Sequence changes in a nanobody against a RelE/StbE-family toxin and their computed effect on binding

The nanobody covers a face of its target that is greasy at the center and charged around the edge, built from helices and the loops beside them. The target is a type II toxin-antitoxin system mRNA interferase toxin of the RelE/StbE family, from the Terrabacteria group, and the sequence used may be one domain of it. Both the structures and the effects of the mutations were computed by a structure prediction model, not measured.

Target sequence: MPSYRSFVFTDTFLDSYTSRDFSAADRARFKRALRLLDEDERHPSLRLHQLQGPLAGVWSVSASDVLRITFERLDGGRKLLGVCSRHYDR

Starting nanobody sequence: DVQLQASGGGSVQAGGSLRLSCVASQNISGFKYMGWYRQVPGSQRERVALIFGEFIFTAGSVEGRFTISRDNAKNSIYLQMNNLKPEDSAVYYCRASFRGSYWGQGTQVTVSS

This is the structural model for those sequences.
Amino acid sequence: MPSYRSFVFTDTFLDSYTSRDFSAADRARFKRALRLLDEDERHPSLRLHQLQGPLAGVWSVSASDVLRITFERLDGGRKLLGVCSRHYDR
Amino acid sequence: DVQLQASGGGSVQAGGSLRLSCVASQNISGFKYMGWYRQVPGSQRERVALIFGEFIFTAGSVEGRFTISRDNAKNSIYLQMNNLKPEDSAVYYCRASFRGSYWGQGTQVTVSS
Repeated sequence: MPSYRSFVFTDTFLDSYTSRDFSAADRARFKRALRLLDEDERHPSLRLHQLQGPLAGVWSVSASDVLRITFERLDGGRKLLGVCSRHYDR
Repeated sequence: DVQLQASGGGSVQAGGSLRLSCVASQNISGFKYMGWYRQVPGSQRERVALIFGEFIFTAGSVEGRFTISRDNAKNSIYLQMNNLKPEDSAVYYCRASFRGSYWGQGTQVTVSS
């Protein structure tokens, strides 16, 4: 069943997801991470955590060792998607 | 390059229905996402509905009334619009992302009270 109530998509998220810096395999990892996040945000592979400092209130999940998706929480349990990014610190 | 041809707009009274169609010039199964946007003159385009992998998003203002769908065999994306309201009047655009972001020509929807 499609989950149309779990996520709120933004232009920022869509632009980052479609960046030329990501391969088709990277985008598949982002989609899998979103599927897991929609099903169970506590899934261990997601490594869900809240960011700190100036980004307090922003949450991060892993799509791979280096790929991340951020989001903010909204009323009703919805998630406002932030950005897809790559982190070099591994 | 992807070309998108939107059609199906028109004039209806409040409470009526319309079905918008968007035909792509190539196989839509490879698209990163696809969706429908609308714009009232002087305003930014608003995302109305989106297909993103297995997820479907519908804007809160049209939830329960509009349904996005696709038919890969016809390379087509649809927006079924039910229980139309005057505030739904706008130019509707389909959008798709493949190697870049592509927009269809707009199709006018006018809903009179």

Residues are numbered sequentially along each chain, so nanobody positions do not follow an antibody numbering scheme.

In the starting model, the second binding loop (CDR2) supplied most of the nonpolar contact. Nanobody F52 lay against target F9, F13, L14, Y17 and L34, while L50, F55 and F57 also met F9. In CDR1, Y33 rested on target L14 and T18, and K32 touched T18 but sat close to R27, which has the same charge. Framework residues added salt bridges, from nanobody R47 to target D11 and from E63 to R5. This nanobody was the first template.

Round 1 tested S101Y in CDR3. The original serine made no steady contact with the target. Predicted affinity was lower with tyrosine, and the template was kept. No reliable pose was obtained for the variant, and since the serine had no contact to lose, the contacts do not explain the result.

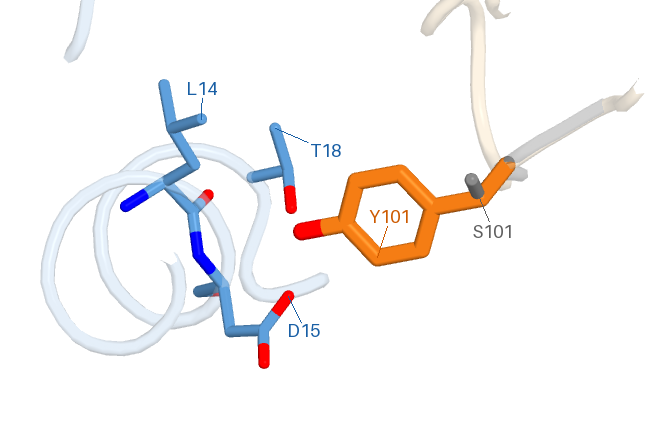
Close-up of S101Y laid onto the earlier design's pose, with the old side chain gray, the new one orange and target residues L14, D15 and T18 blue. Only one of the repeated predictions is pictured each time, with dashes for its possible hydrogen bonds; a bond that most other predictions lack is treated as absent in the text.

Round 2 tested Y33S in CDR1, where the tyrosine lay against target L14 and T18. The mutation was computed to be unfavorable, so the template did not change. The model gave no dependable placement for S33. A likely reason is the loss of the aromatic ring, since serine is too small to cover the same nonpolar surface.

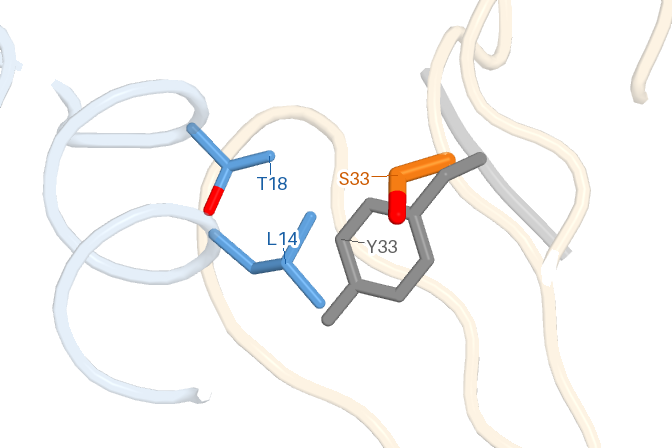
Close-up of Y33S, with target residues L14 and T18.

Round 3 combined Y33F/F57L/S97T. Y33 contacted target L14 and T18, F57 in CDR2 contacted V8 and F9, and S97 in CDR3 only grazed T18. Together the three mutations weakened predicted binding, and the template stood. The variant's pose was too uncertain to supply new contacts, and the round cannot show which of the three was responsible.

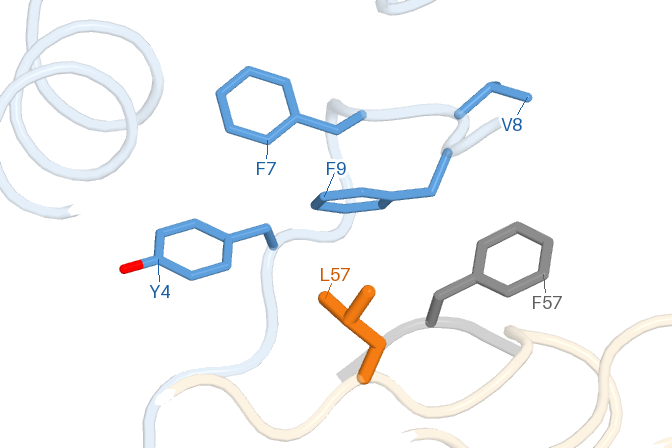
Close-up of F57L from the triple mutant, with target residues Y4, F7, V8 and F9.

Round 4 tested F52R in CDR2. The phenylalanine was surrounded by target F9, F13, L14, Y17 and L34. With arginine the modelled interface deteriorated, and the template was retained. No trustworthy contacts were predicted for R52. The probable cost was placing a charged side chain among mostly nonpolar neighbors.

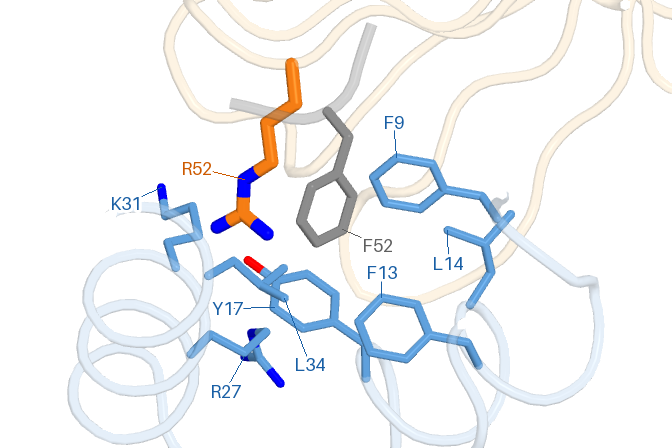
Close-up of F52R laid onto the earlier design's pose, with target residues F9, F13, L14, Y17, R27, K31 and L34.

Round 5 combined L50I/F52W/I56K, all in CDR2. L50 touched target F9 and L14, F52 filled the nonpolar patch described above, and I56 came only lightly against P2, S3 and Y4. Predicted affinity was lower for the combination, leaving the template in place. The model did not settle on a pose, and the effects of a reshaped aliphatic chain, a larger ring and a new positive charge cannot be separated.

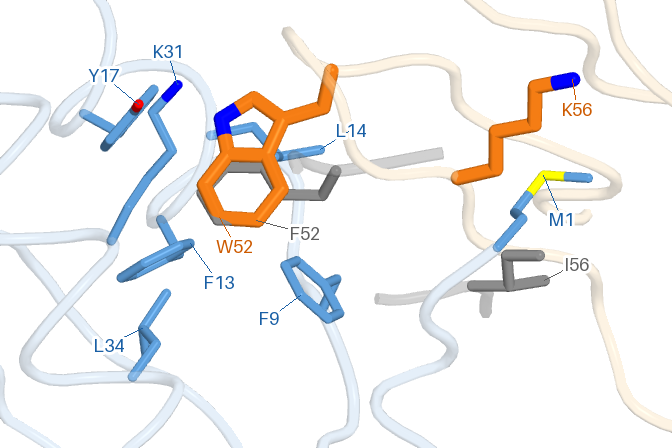
Close-up of F52W and I56K, with target residues M1, F9, F13, L14, Y17, K31 and L34.

Round 6 tested F52Y, which keeps the aromatic ring and adds a hydroxyl group. The phenylalanine it replaced contacted target F9, F13, L14, Y17 and L34. Even this small change was computed to be unfavorable, and the template was unchanged. The contacts of Y52 could not be assigned with confidence. The added polar group may have been poorly tolerated in such greasy surroundings.

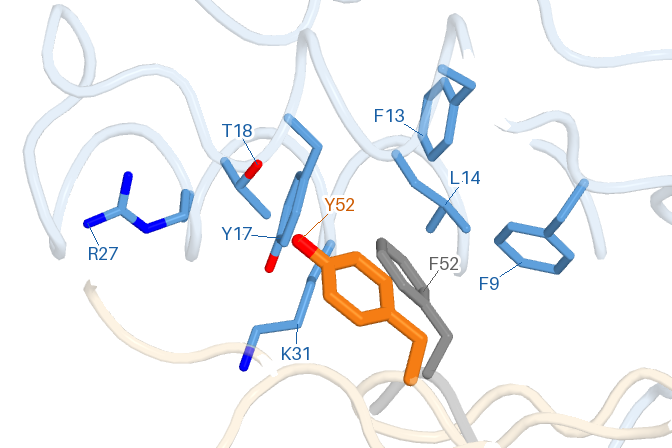
Close-up of F52Y laid onto the earlier design's pose, with target residues F9, F13, L14, Y17, T18, R27 and K31.

Round 7 combined L50T/F52D/S97G. The leucine contacted target F9 and L14, the phenylalanine held its larger nonpolar contact, and the serine was at the margin near T18. Predicted binding was weaker, and the template was carried forward as before. No firm pose emerged. Two of the mutations replaced nonpolar side chains with polar or charged ones, which may have contributed, but their separate effects are unknown.

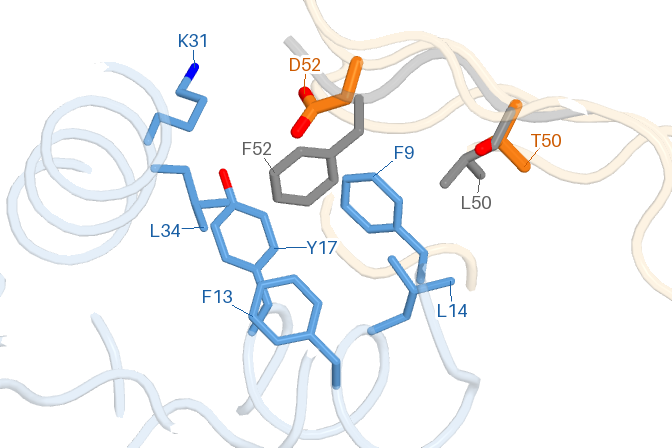
Close-up of F52D and L50T laid onto the earlier design's pose, with target residues F9, F13, L14, Y17, K31 and L34.

Round 8 tested I56E at the edge of CDR2, where the isoleucine had slight contact with target P2, S3 and Y4. The modelled interface deteriorated with glutamate, so the template remained. E56 had no clearly predicted partner. Exchanging a nonpolar side chain for a charged one may have been the problem, although contacts this slight explain little.

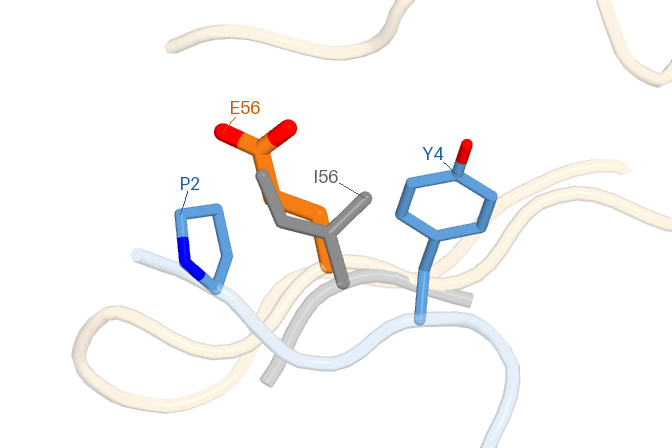
Close-up of I56E laid onto the earlier design's pose, with target residues P2 and Y4.

Round 9 tested I56T at the same position, replacing the isoleucine and its light contact with target P2, S3 and Y4 by a smaller, more polar residue. This too lowered predicted affinity, and the template was not replaced. Again the model offered no reliable contacts. The loss of nonpolar surface is a possible reason.

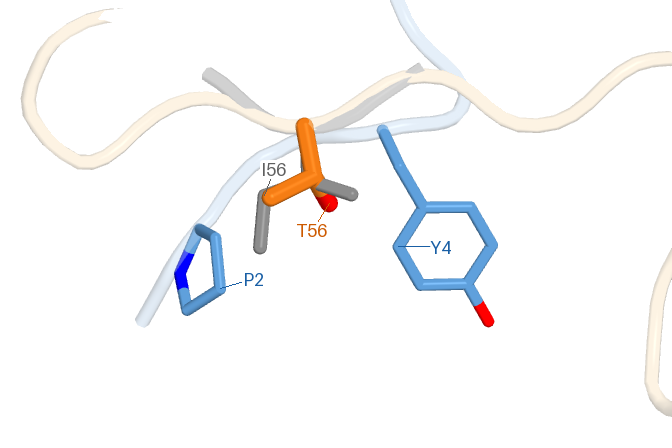
Close-up of I56T laid onto the earlier design's pose, with target residues P2 and Y4.

Round 10 tested S97I in CDR3. The serine made only marginal contact with target T18. Isoleucine was computed to be unfavorable there, and the template was kept. I97 could not be placed with confidence, and the one slight contact of the original residue does not account for the result.

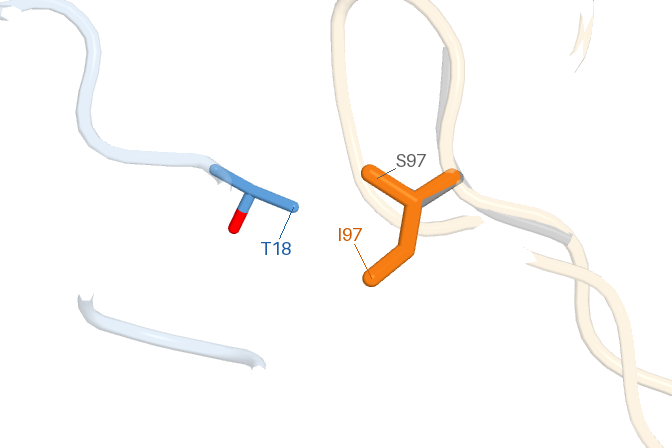
Close-up of S97I laid onto the earlier design's pose, with target residue T18.

Round 11 tested Y33F alone. The tyrosine contacted target L14 and T18, and the mutation removes only its hydroxyl group. Predicted affinity was higher, and the Y33F nanobody became the template. F33 kept the contacts with L14 and T18, while nanobody Y37 gained a hydrogen bond to target D11. The likely reason is that the ring does the useful work here and the hydroxyl, which had no predicted hydrogen bond to the target, was dispensable.

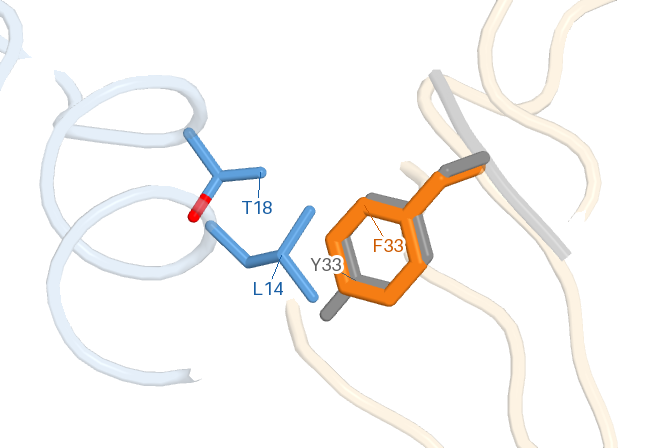
Close-up of Y33F, with target residues L14 and T18.

Round 12 combined F55I/S97R/S101Y on the new template. F55 in CDR2 contacted target F7, F9, L34, R35 and D38; in CDR3, S97 just reached T18 and S101 had no steady contact. The combination gave stronger predicted binding and became the template. The nanobody shifted on the target. I55 now met Y4, Y17 and K31, R97 formed a salt bridge with D15, and Y101 lay against D11 and hydrogen-bonded to D15. K32 was no longer close to R27 and instead paired with D15 through a salt bridge and a hydrogen bond to its backbone, while the backbone of E54 hydrogen-bonded to K31. The contact of F33 with T18 and the hydrogen bond from Y37 to D11 were lost. Better charge pairing around D15 probably helped, but the gain belongs to the three mutations together.

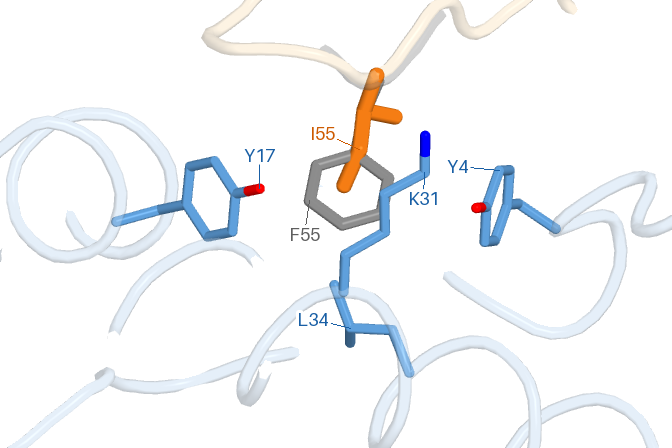
Close-up of F55I with the old nanobody laid onto the new pose, with target residues Y4, Y17, K31 and L34.

Round 13 tested K32T in CDR1. In the current template the lysine contacted target T18, formed a salt bridge with D15 and hydrogen-bonded to the D15 backbone. Predicted binding was far weaker with threonine, so the round 12 nanobody remained the template. No confident contacts replaced those of the lysine. The loss of a positive charge facing D15 is the likely cause.

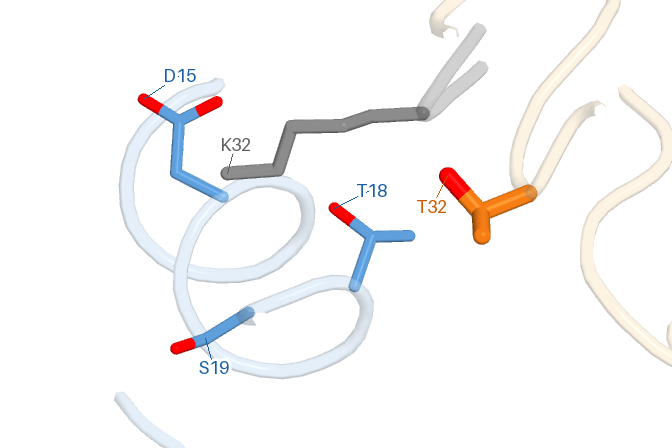
Close-up of K32T, with target residues D15, T18 and S19.

Round 14 returned to CDR2 with F52K. After the shift in pose, the phenylalanine contacted target F9, L14 and Y17. Lysine was computed to be strongly unfavorable, and the template was left as it was. K52 had no dependable pose. As with arginine earlier, a charge set against a mainly nonpolar patch is the probable reason.

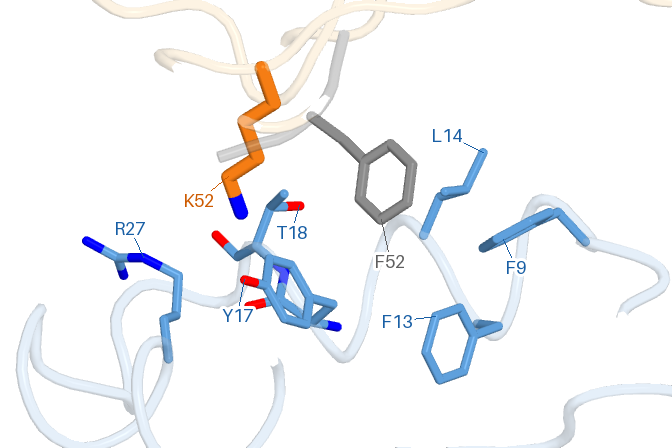
Close-up of F52K laid onto the earlier design's pose, with target residues F9, F13, L14, Y17, T18 and R27.

Round 15 tested F57W in CDR2, where the phenylalanine contacted target F9. The modelled interface improved, and this nanobody became the template. W57 kept the contact with F9 and added one with Y4. Elsewhere, F33 came against D15, L50 strengthened its contact with F9, and E54 gained a hydrogen bond to Y17. The larger aromatic surface of tryptophan likely accounts for the added contact with Y4.

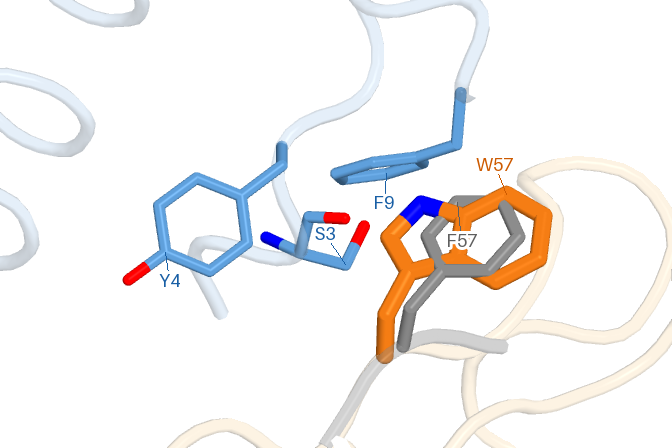
Close-up of F57W, with target residues S3, Y4 and F9.

Round 16 tested F52E, again replacing the phenylalanine that lay against target F9, L14 and Y17. Predicted affinity was much lower, and the F57W nanobody stayed as the template. The model proposed no reliable position for E52. Lysine and arginine had also been unfavorable here, so the difficulty is probably charge itself and not its sign.

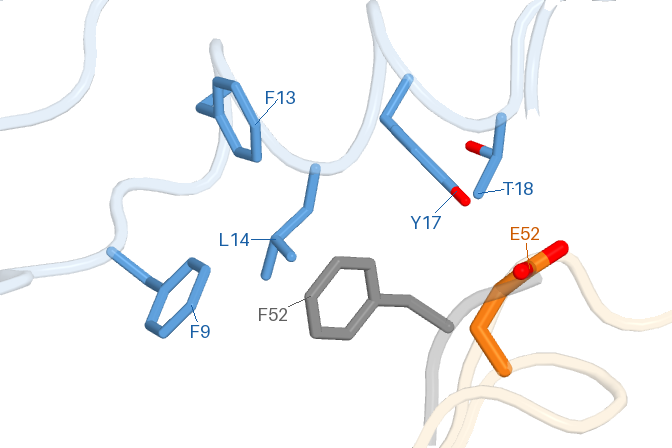
Close-up of F52E laid onto the earlier design's pose, with target residues F9, F13, L14, Y17 and T18.

Round 17 combined L50E/W57I/R97H. L50 contacted target F9 and L14, W57 contacted Y4 and F9, and R97 held its salt bridge with D15. The modelled interface deteriorated severely, and the template was not changed. No pose was clear enough to interpret. The set removed a nonpolar side chain, an aromatic ring and a full positive charge at once, any of which could have mattered, and the round does not isolate them.

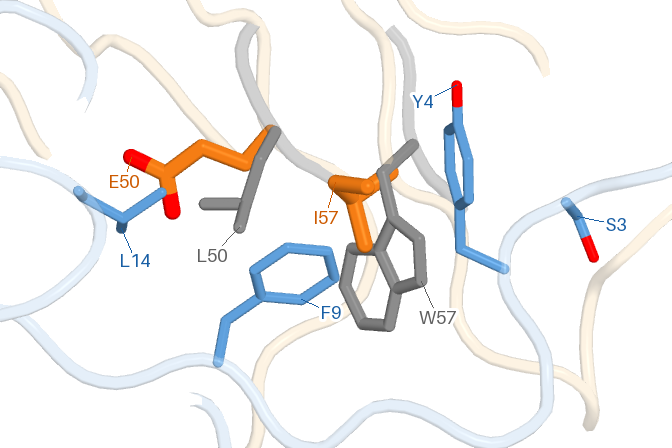
Close-up of W57I and L50E laid onto the earlier design's pose, with target residues S3, Y4, F9 and L14.

Round 18 tested F52A, which cuts the phenylalanine back to a single methyl group and gives up most of its contact with target F9, L14 and Y17. Predicted binding was stronger, and the F52A nanobody became the template. A52 made only slight contact with L14, Y17 and T18, while I55 gained a contact with F9 and lost the one with K31. The new contact of I55 may compensate in part, but the contacts alone do not explain why a smaller side chain was better.

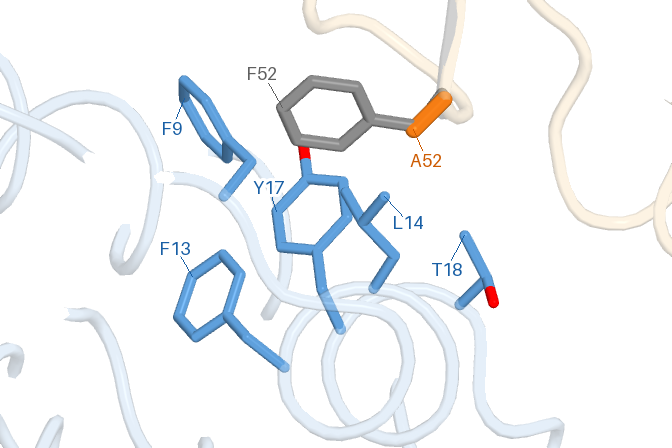
Close-up of F52A, with target residues F9, F13, L14, Y17 and T18.

The F52A nanobody was the best of the series, and its predicted binding was far stronger than that of the starting nanobody. It carries Y33F/F52A/F55I/F57W/S97R/S101Y.

Final nanobody sequence: DVQLQASGGGSVQAGGSLRLSCVASQNISGFKFMGWYRQVPGSQRERVALIAGEIIWTAGSVEGRFTISRDNAKNSIYLQMNNLKPEDSAVYYCRARFRGYYWGQGTQVTVSS

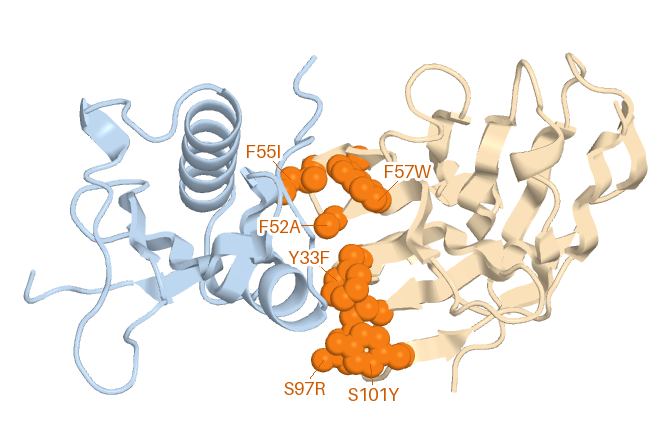
The whole final complex, with the target pale blue, the nanobody pale orange and the side chains that differ from the start shown as orange spheres.

In the final model this target presents two kinds of surface, and the predictions favor a binder that answers both. The first is acidic, formed by target D11 and D15. Nanobody K32 and R97 pair with D15, R47 and R95 pair with D11, and Y101 contacts both. Positive side chains suit this area. K32 has the clearest support, because replacing it alone was strongly unfavorable. The support for R97 and Y101 is less direct: they arrived together with F55I, S101Y alone was unfavorable in the starting nanobody, and isoleucine at 97 was unfavorable there too.

The second surface is nonpolar and aromatic, centered on target Y4, F9, L14 and Y17. At position 33 the predictions favor an aromatic ring without a hydroxyl group, and serine is to be avoided. At position 57 they favor a large aromatic side chain, and tryptophan was better than phenylalanine when tested alone. Leucine and isoleucine at 57 appeared only in unfavorable combinations. Isoleucine at 55 fits the final pose, though its own effect was never isolated. L50 is best kept as leucine, with the caution that its replacements were always tested alongside other mutations.

Position 52 needs the most care. Arginine, lysine, glutamate and tyrosine were each unfavorable there as single mutations, whereas alanine was favorable in the later template. A small nonpolar residue is therefore the predicted choice, and charged or hydroxyl-bearing side chains should be avoided. At the neighboring edge, I56 is better left nonpolar, since glutamate and threonine each lowered predicted affinity.

Several other contacts were never tested by mutation but are worth preserving. E54 pairs with target R27 and hydrogen-bonds to Y17, its backbone hydrogen-bonds to K31, and E63 pairs with R5. Negative side chains thus suit the basic rim of the site, just as positive ones suit D11 and D15.